The target is antibiotic biosynthesis monooxygenase from Kutzneria.

Target sequence: MIVVVAEILIHTGRQELFVAACRRNFEYVLKVPGCRSLRLVRGITDPACFRIVAEWENLESLTEGFFRSEEFARWREDVSDYYVDLPVVEWTVCVE

Starting nanobody, numbered sequentially along the chain: QVQLQESGGGLVQAGDSLRLSCTTSGSISDIDDIGWFRQAPGEEREFGASIVAGEIIVYADSVKGRFTISRDNAKNTVYLQMNSLKAEDTAVYYCAAVIRNRDNPGDDTTYWGQGTQVTVSS

Predicted structure:
């Protein structure tokens, strides 16, 4: 089990559209083999900074599965145009 | 086959900044993953930073917050902006590119540049 954290910066005028696009796509991404959970959170101190916190069974499910999937292609088409810059992603493991 | 050419290395002092460049022989948009690794003398090559799947950025913990990876698709170039350099950043920095085999996952090809030396004096 890994926890994937994507940090995403969105312009103020596009934030509600970005949230709606994420919500539409989350139900498709949750069906990808190995995806266990997805959560979109927004910075309190910097409200333009969002994070997607996701649980994946392993790194291969993400890199070899999701990134090659139709669900990822749909995400790119629907969501990626809202980004200020490419998301910065961390791969983590739970220590507890 | 993809050819990678690093440039921008040199001798700097701790606290300085330096920008590395990696130019690809083909279109950078045809490369699945591209990024930077480094190897200090007597150590194994370690991951630094990469653009994965053309869509996301990943950093090693040791460089996060100090290094920034970026690209210019029109110039087929990937950059590594290195700020707040420390003596432990001294290494040969290698550009690496991965082209994934879509028919045979796991049969991917990794291409390496010749490396550029970065030396940070304390």

All structures and binding effects described here are computed, not measured.

## Candidate 1: Pro105→His

The binder's Pro105, in CDR3, only grazes the target's Arg68. If the starting design, our first reference, acquires Pro105→His, which way does predicted binding move?

Probably nowhere. Histidine finds no lasting contact, so the mutation seems to gain and lose little.

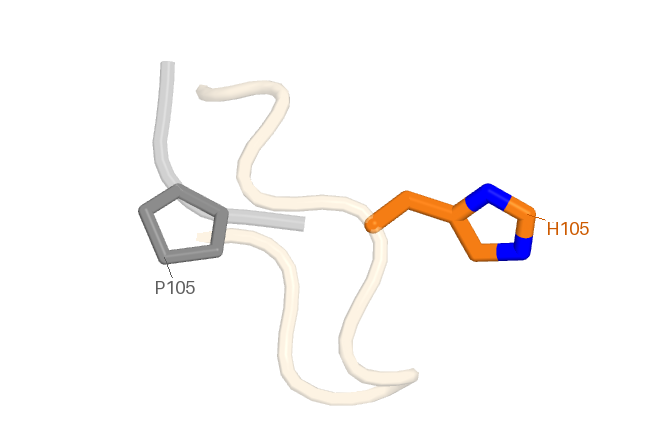
Pro105→His, with the old binder overlaid on the new pose, the old side chain gray and the new orange; target residues, blue in close-ups, are too distant to appear. In every panel, a dashed line is a polar contact in that particular model; the description keeps to bonds found in a majority of the models.

## Candidate 2: Glu55→Tyr

Glu55, in CDR2, lies against the target's Phe72 and Arg76, forming a salt bridge with the latter. How does Glu55→Tyr change predicted affinity?

It probably lowers it. Tyrosine keeps both neighbours and reaches the target's Ser80, Tyr83 and Pro87, but wider contact apparently cannot replace the charge pair.

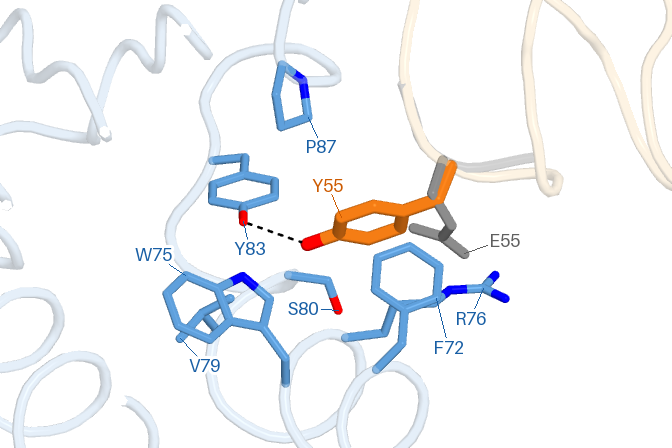
Glu55→Tyr among target residues including Phe72, Arg76, Ser80, Tyr83 and Pro87.

## Candidate 3: Val52→Ile

Val52, in CDR2, rests on the target's Phe67. Is the binder with Val52→Ile predicted to be weaker or stronger?

Stronger, and it becomes the reference. Isoleucine touches the target's Trp91 as well as Phe67, and the binder's Ile51 now meets target Leu86. The extra carbon probably fills space beside the aromatic rings.

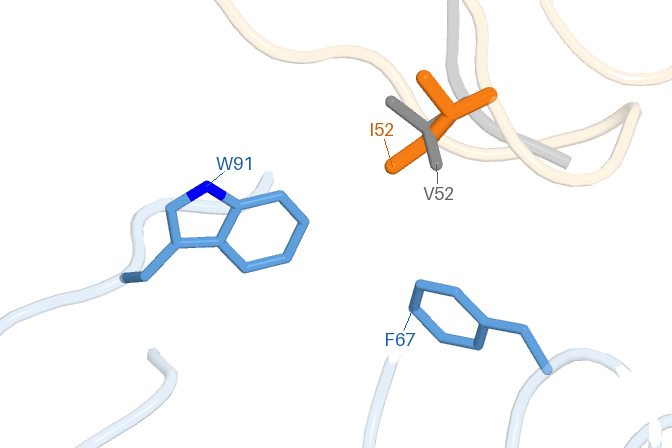
Val52→Ile with the target's Phe67 and Trp91.

## Candidate 4: Ile57→Asp

Ile57, in CDR2, contacts the target's Leu86 and Val88, while its backbone hydrogen-bonds to those of Pro87 and Val89. Does Ile57→Asp weaken predicted binding?

Yes, greatly, and no reliable bound pose emerges. A likely cause is the cost of stripping water from a charged group to place it against hydrophobic side chains.

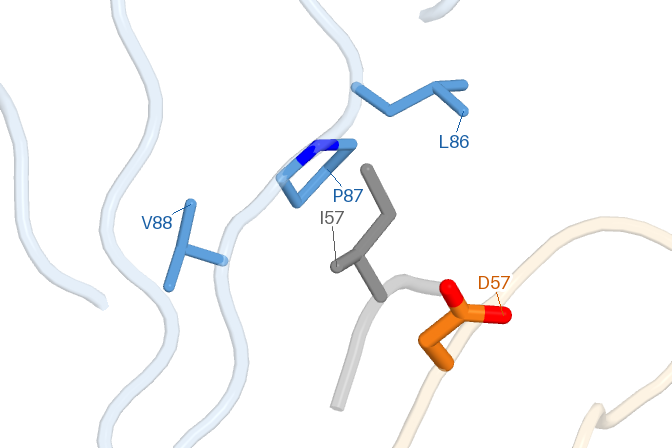
Ile57→Asp with the target's Leu86, Pro87 and Val88.

## Candidate 5: Ile51→Lys

Ile51, in CDR2, leans on the target's Leu86. Would one expect the Ile51→Lys variant to bind less well than the reference?

Yes, far weaker binding is expected. The complex cannot be modelled with confidence, plausibly because a flexible, charged lysine is a poor partner for leucine.

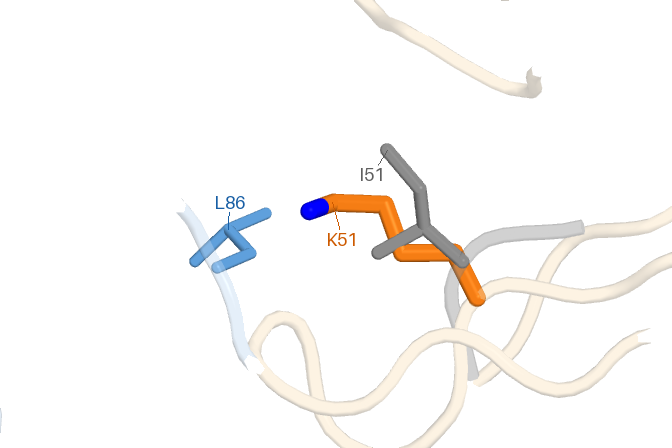
Ile51→Lys with the target's Leu86.

## Candidate 6: Ile57→Leu

The binder's Ile57 combines backbone hydrogen bonds with packing against the target's Leu86 and Val88. Supposing the reference takes on Ile57→Leu, where does predicted binding go?

Downward, most likely. Leucine keeps those interactions, but binder Ile51 loses target Leu86 and binder Ile52 loses target Trp91. Moving the side chain's branch point may disturb the surrounding fit.

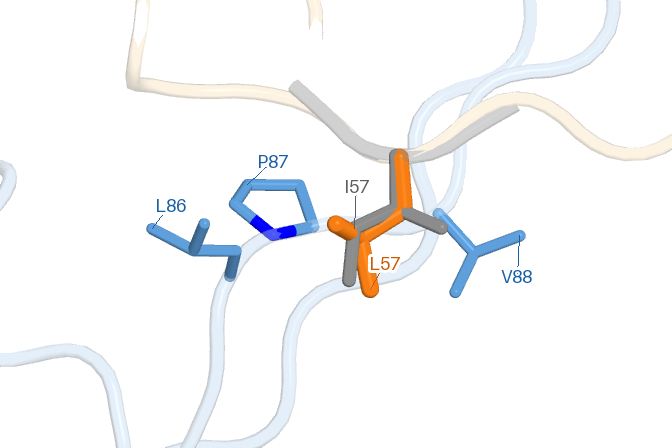
Ile57→Leu with the target's Leu86, Pro87 and Val88.

## Candidate 7: Arg102→Thr

Arg102, in CDR3, has no stable contact with the target. What does Arg102→Thr do to computed affinity?

It probably leaves it unchanged, and the reference stays. Threonine finds no partner either, suggesting that this side chain contributes little to the interface.

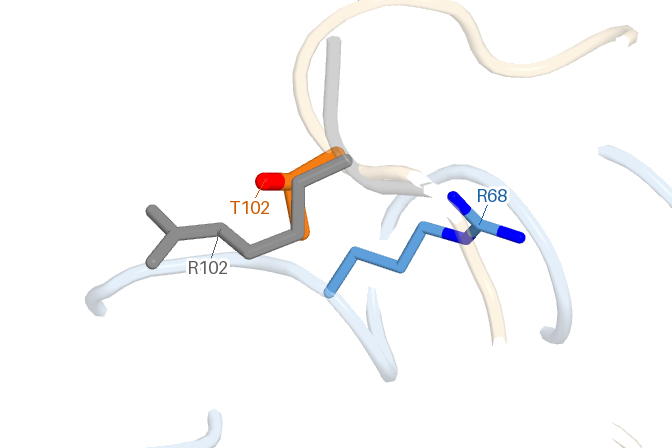
Arg102→Thr with the target's Arg68.

## Candidate 8: Ile56→Leu

Ile56, in CDR2, sits among the target's Phe67, Phe72 and Val89. Does Ile56→Leu make for weaker or stronger modelled binding?

Stronger, so the mutation joins Val52→Ile in the reference. Leucine keeps Phe67 and Val89 and, in this model, exchanges Phe72 for Pro87. Branching farther from the backbone seems to suit this hydrophobic patch.

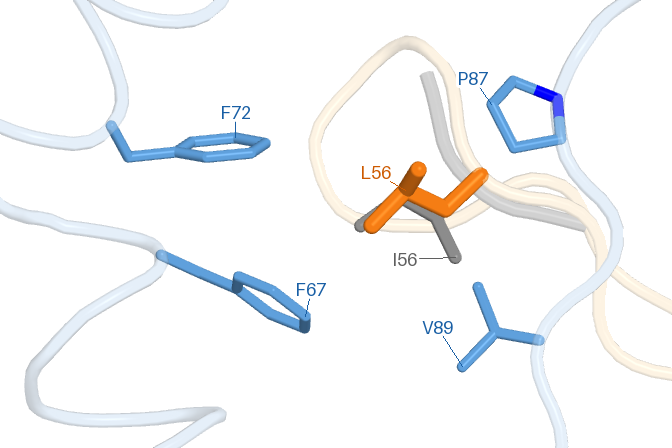
Ile56→Leu with the target's Phe67, Phe72, Pro87 and Val89.

## Candidate 9: Ala53→Leu

Ala53, in CDR2, touches the target's Phe67 and Phe72. Is Ala53→Leu predicted to weaken binding?

Yes, by a wide margin. Leucine touches both rings and gains a hydrogen bond from its backbone to target Arg76, yet binder Arg100 loses its salt bridge to target Glu64, which also ceases to lie near binder Asp108. The added bulk may be shifting how the binder sits.

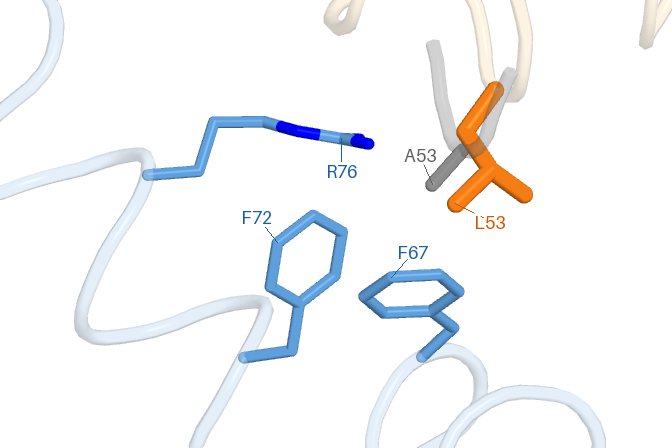
Ala53→Leu with the target's Phe67, Phe72 and Arg76.

## Candidate 10: Leu56→Val

The binder's Leu56 contacts the target's Phe67, Pro87 and Val89. Should one anticipate poorer binding with Leu56→Val?

Yes, much poorer binding is predicted. Valine misses Pro87, and the binder's Ile51, Ala53 and Glu55 lose their respective contacts with target Leu86, Phe72 and Ser80. Glu55 picks up Phe72, while binder Asp61 approaches the like-charged target Glu90. Valine is probably too short to support the surrounding packing.

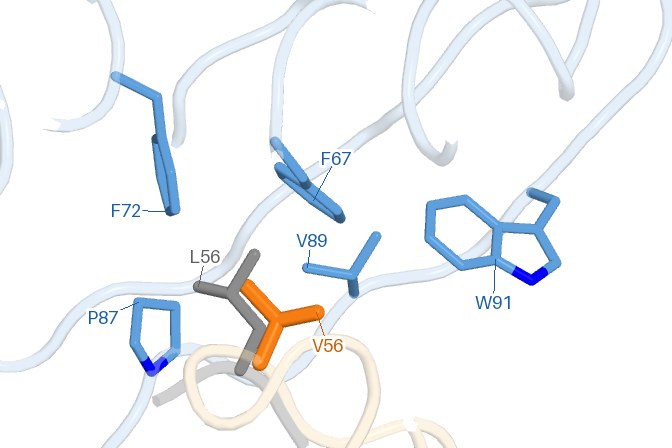
Leu56→Val with the target's Phe67, Phe72, Pro87, Val89 and Trp91.

## Candidate 11: Ile51→Leu

The binder's Ile51 rests against the target's Leu86. Were the reference to acquire Ile51→Leu, which way would computed binding move?

Sharply downward, most likely. Leucine only brushes Leu86, which suggests that the position needs isoleucine's shape as well as its hydrophobicity.

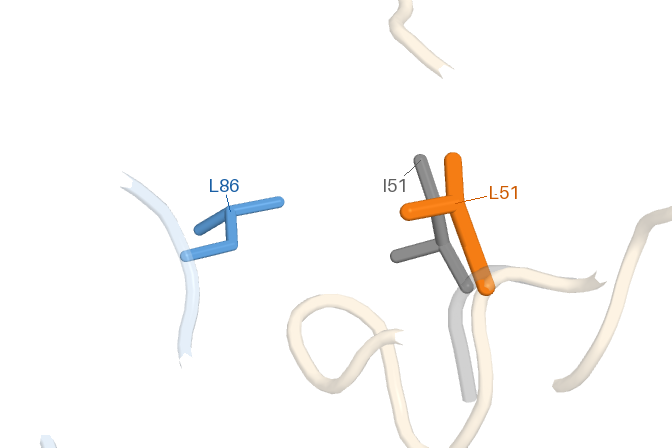
Ile51→Leu with the target's Leu86.

## Candidate 12: Ile52→Leu

In the current reference, binder Ile52 contacts the target's Trp91. How does Ile52→Leu affect predicted affinity?

It probably lowers it. Leucine still touches Trp91, so the contacts do not explain the loss. Branching next to the backbone, shared by valine and isoleucine, may matter here.

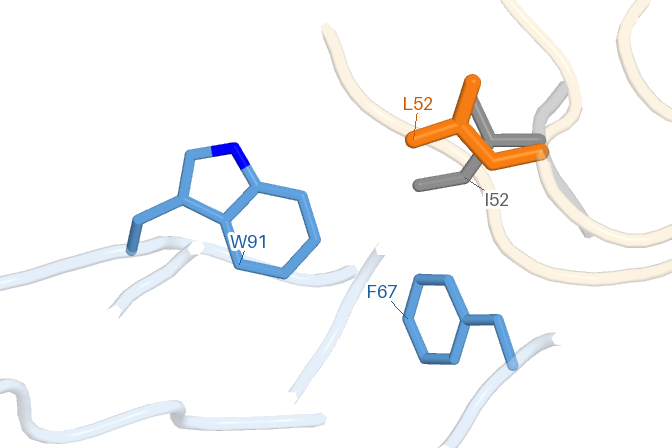
Ile52→Leu with the target's Phe67 and Trp91.

## Candidate 13: Glu55→Val

The binder's Glu55 now hydrogen-bonds to target Ser80, besides packing and pairing its charge with target Arg76. Is predicted binding weaker or stronger with Glu55→Val?

Far weaker. Valine still touches Arg76, and the backbone of binder Ala53 gains a hydrogen bond to it. Both of glutamate's polar interactions vanish, however, which probably accounts for the drop.

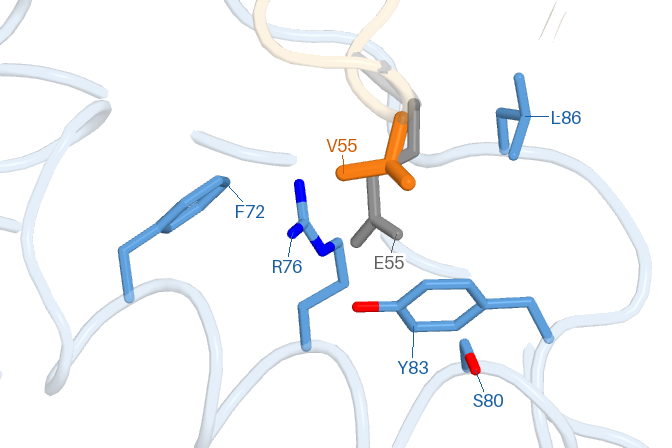
Glu55→Val with the target's Phe72, Arg76, Ser80, Tyr83 and Leu86.

## Candidate 14: Arg100→Tyr

Arg100, in CDR3, forms a salt bridge with the target's Glu64 and lies against its similarly charged Arg68. Does Arg100→Tyr weaken modelled binding?

No, it strengthens it, and this candidate becomes the reference. Tyrosine stays against Arg68, binder Ile52 regains target Phe67, and binder Asp108 no longer sits near Glu64. Relief from like-charge repulsion, perhaps with a cation–π interaction, seems to outweigh the lost salt bridge.

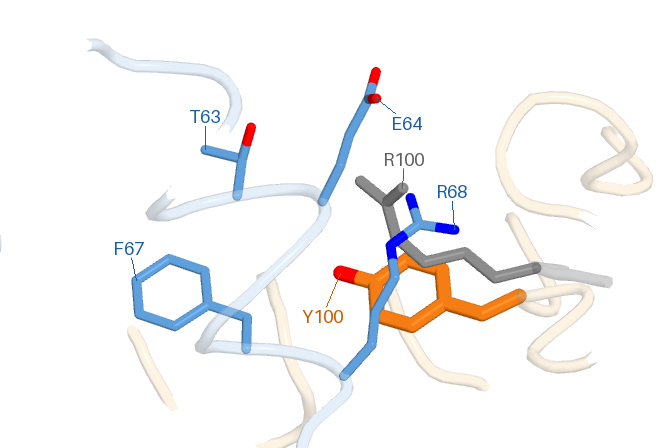
Arg100→Tyr with the target's Thr63, Glu64, Phe67 and Arg68.

## Candidate 15: Tyr100→Gly

The binder's Tyr100 lies along the target's Arg68. Would the Tyr100→Gly variant be expected to bind less well than the reference?

Yes, much weaker binding is expected. Glycine holds no lasting contact with the target. Removing the positive charge is apparently not enough: the position also seems to need a side chain against Arg68, and glycine may loosen the loop.

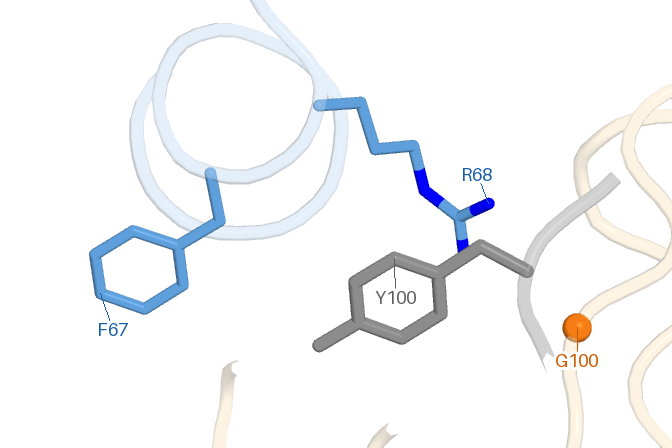
Tyr100→Gly with the target's Phe67 and Arg68.

## Candidate 16: Ile57→Ser

The binder's Ile57 still touches target Leu86 and Val88 and pairs with the backbone of Pro87 and Val89. If the reference acquires Ile57→Ser, in which direction does predicted binding shift?

Downward, most likely. Serine preserves the pairing and adds a hydrogen bond to Pro87's backbone, but gives up the hydrophobic packing. Being neutral may explain why it costs less than aspartate.

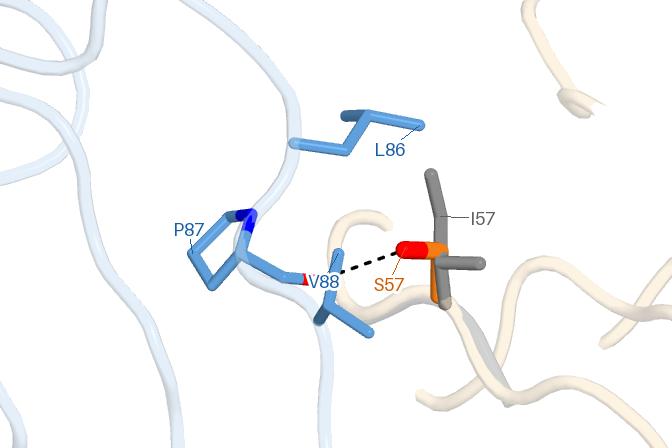
Ile57→Ser with the target's Leu86, Pro87 and Val88.

## Candidate 17: Glu55→Phe

The binder's Glu55 has its salt bridge to target Arg76 and its hydrogen bond to target Ser80. How does Glu55→Phe change computed affinity?

It probably lowers it. The ring contacts the target's Phe72, Arg76, Val79, Tyr83 and Pro87, and binder Ala53 gains a backbone hydrogen bond to Arg76. As with tyrosine, broad packing seems to repay part of the polar loss, which the smaller valine cannot do.

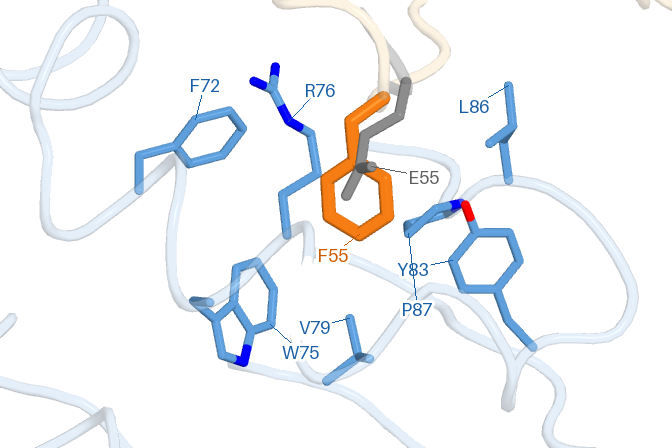
Glu55→Phe among target residues including Phe72, Arg76, Val79, Tyr83 and Pro87.

## Candidate 18: Val58→Ile

Val58, in CDR2, sits against the target's Trp91. Is the binder with Val58→Ile predicted to be weaker or stronger?

Neither, so valine stays. Isoleucine keeps the Trp91 contact, and its extra carbon apparently finds nothing more to touch.

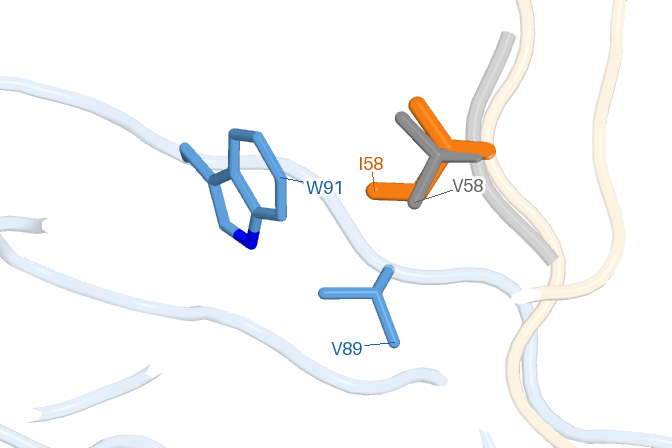
Val58→Ile with the target's Val89 and Trp91.

## What the predictions favor

The best design carries Val52→Ile + Ile56→Leu + Arg100→Tyr and is predicted to bind far better than the starting nanobody.

Final sequence: QVQLQESGGGLVQAGDSLRLSCTTSGSISDIDDIGWFRQAPGEEREFGASIIAGELIVYADSVKGRFTISRDNAKNTVYLQMNSLKAEDTAVYYCAAVIYNRDNPGDDTTYWGQGTQVTVSS

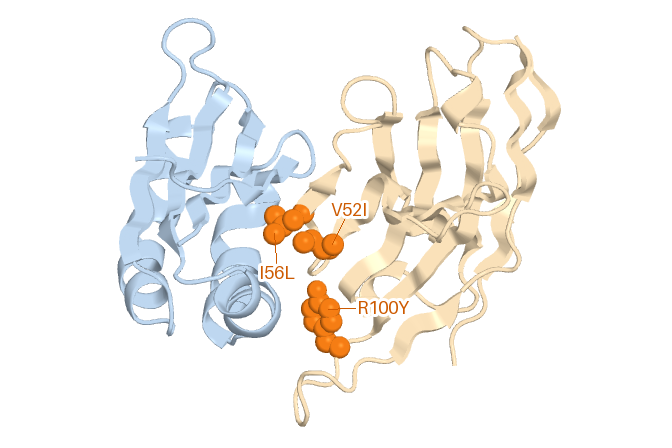
The final complex, with the target pale blue, the binder pale orange and the binder's changed side chains, Ile52, Leu56 and Tyr100, as orange spheres.

The predictions favor an interface carried by CDR2, with the backbone of Ile57 paired to the target's Pro87 and Val89. Around it, hydrophobic shape matters. Isoleucine does best at binder position 51 against target Leu86, at 52 against Phe67 and Trp91, and at 57 against Leu86 and Val88. Position 56 prefers leucine, which in the final model touches target Phe67, Phe72, Pro87 and Val89. Small alanine suits position 53, while 58 accepts valine or isoleucine.

The target's arginines favor different partners: glutamate at binder position 55 for Arg76 and nearby Ser80, and tyrosine at 100 for Arg68. The binder's Tyr59 touches target Val88, and its Lys64 and Asp108 form salt bridges with target Glu90 and Arg68 respectively, though no candidate tests these three.

The predictions argue against charge at binder positions 51 and 57, serine at 57, leucine in place of the three isoleucines, bulk at 53, a shorter side chain at 56, glycine at 100, and trading Glu55's polar interactions for packing. The mutations tried at 102 and 105, which have little contact with the target, make no evident difference.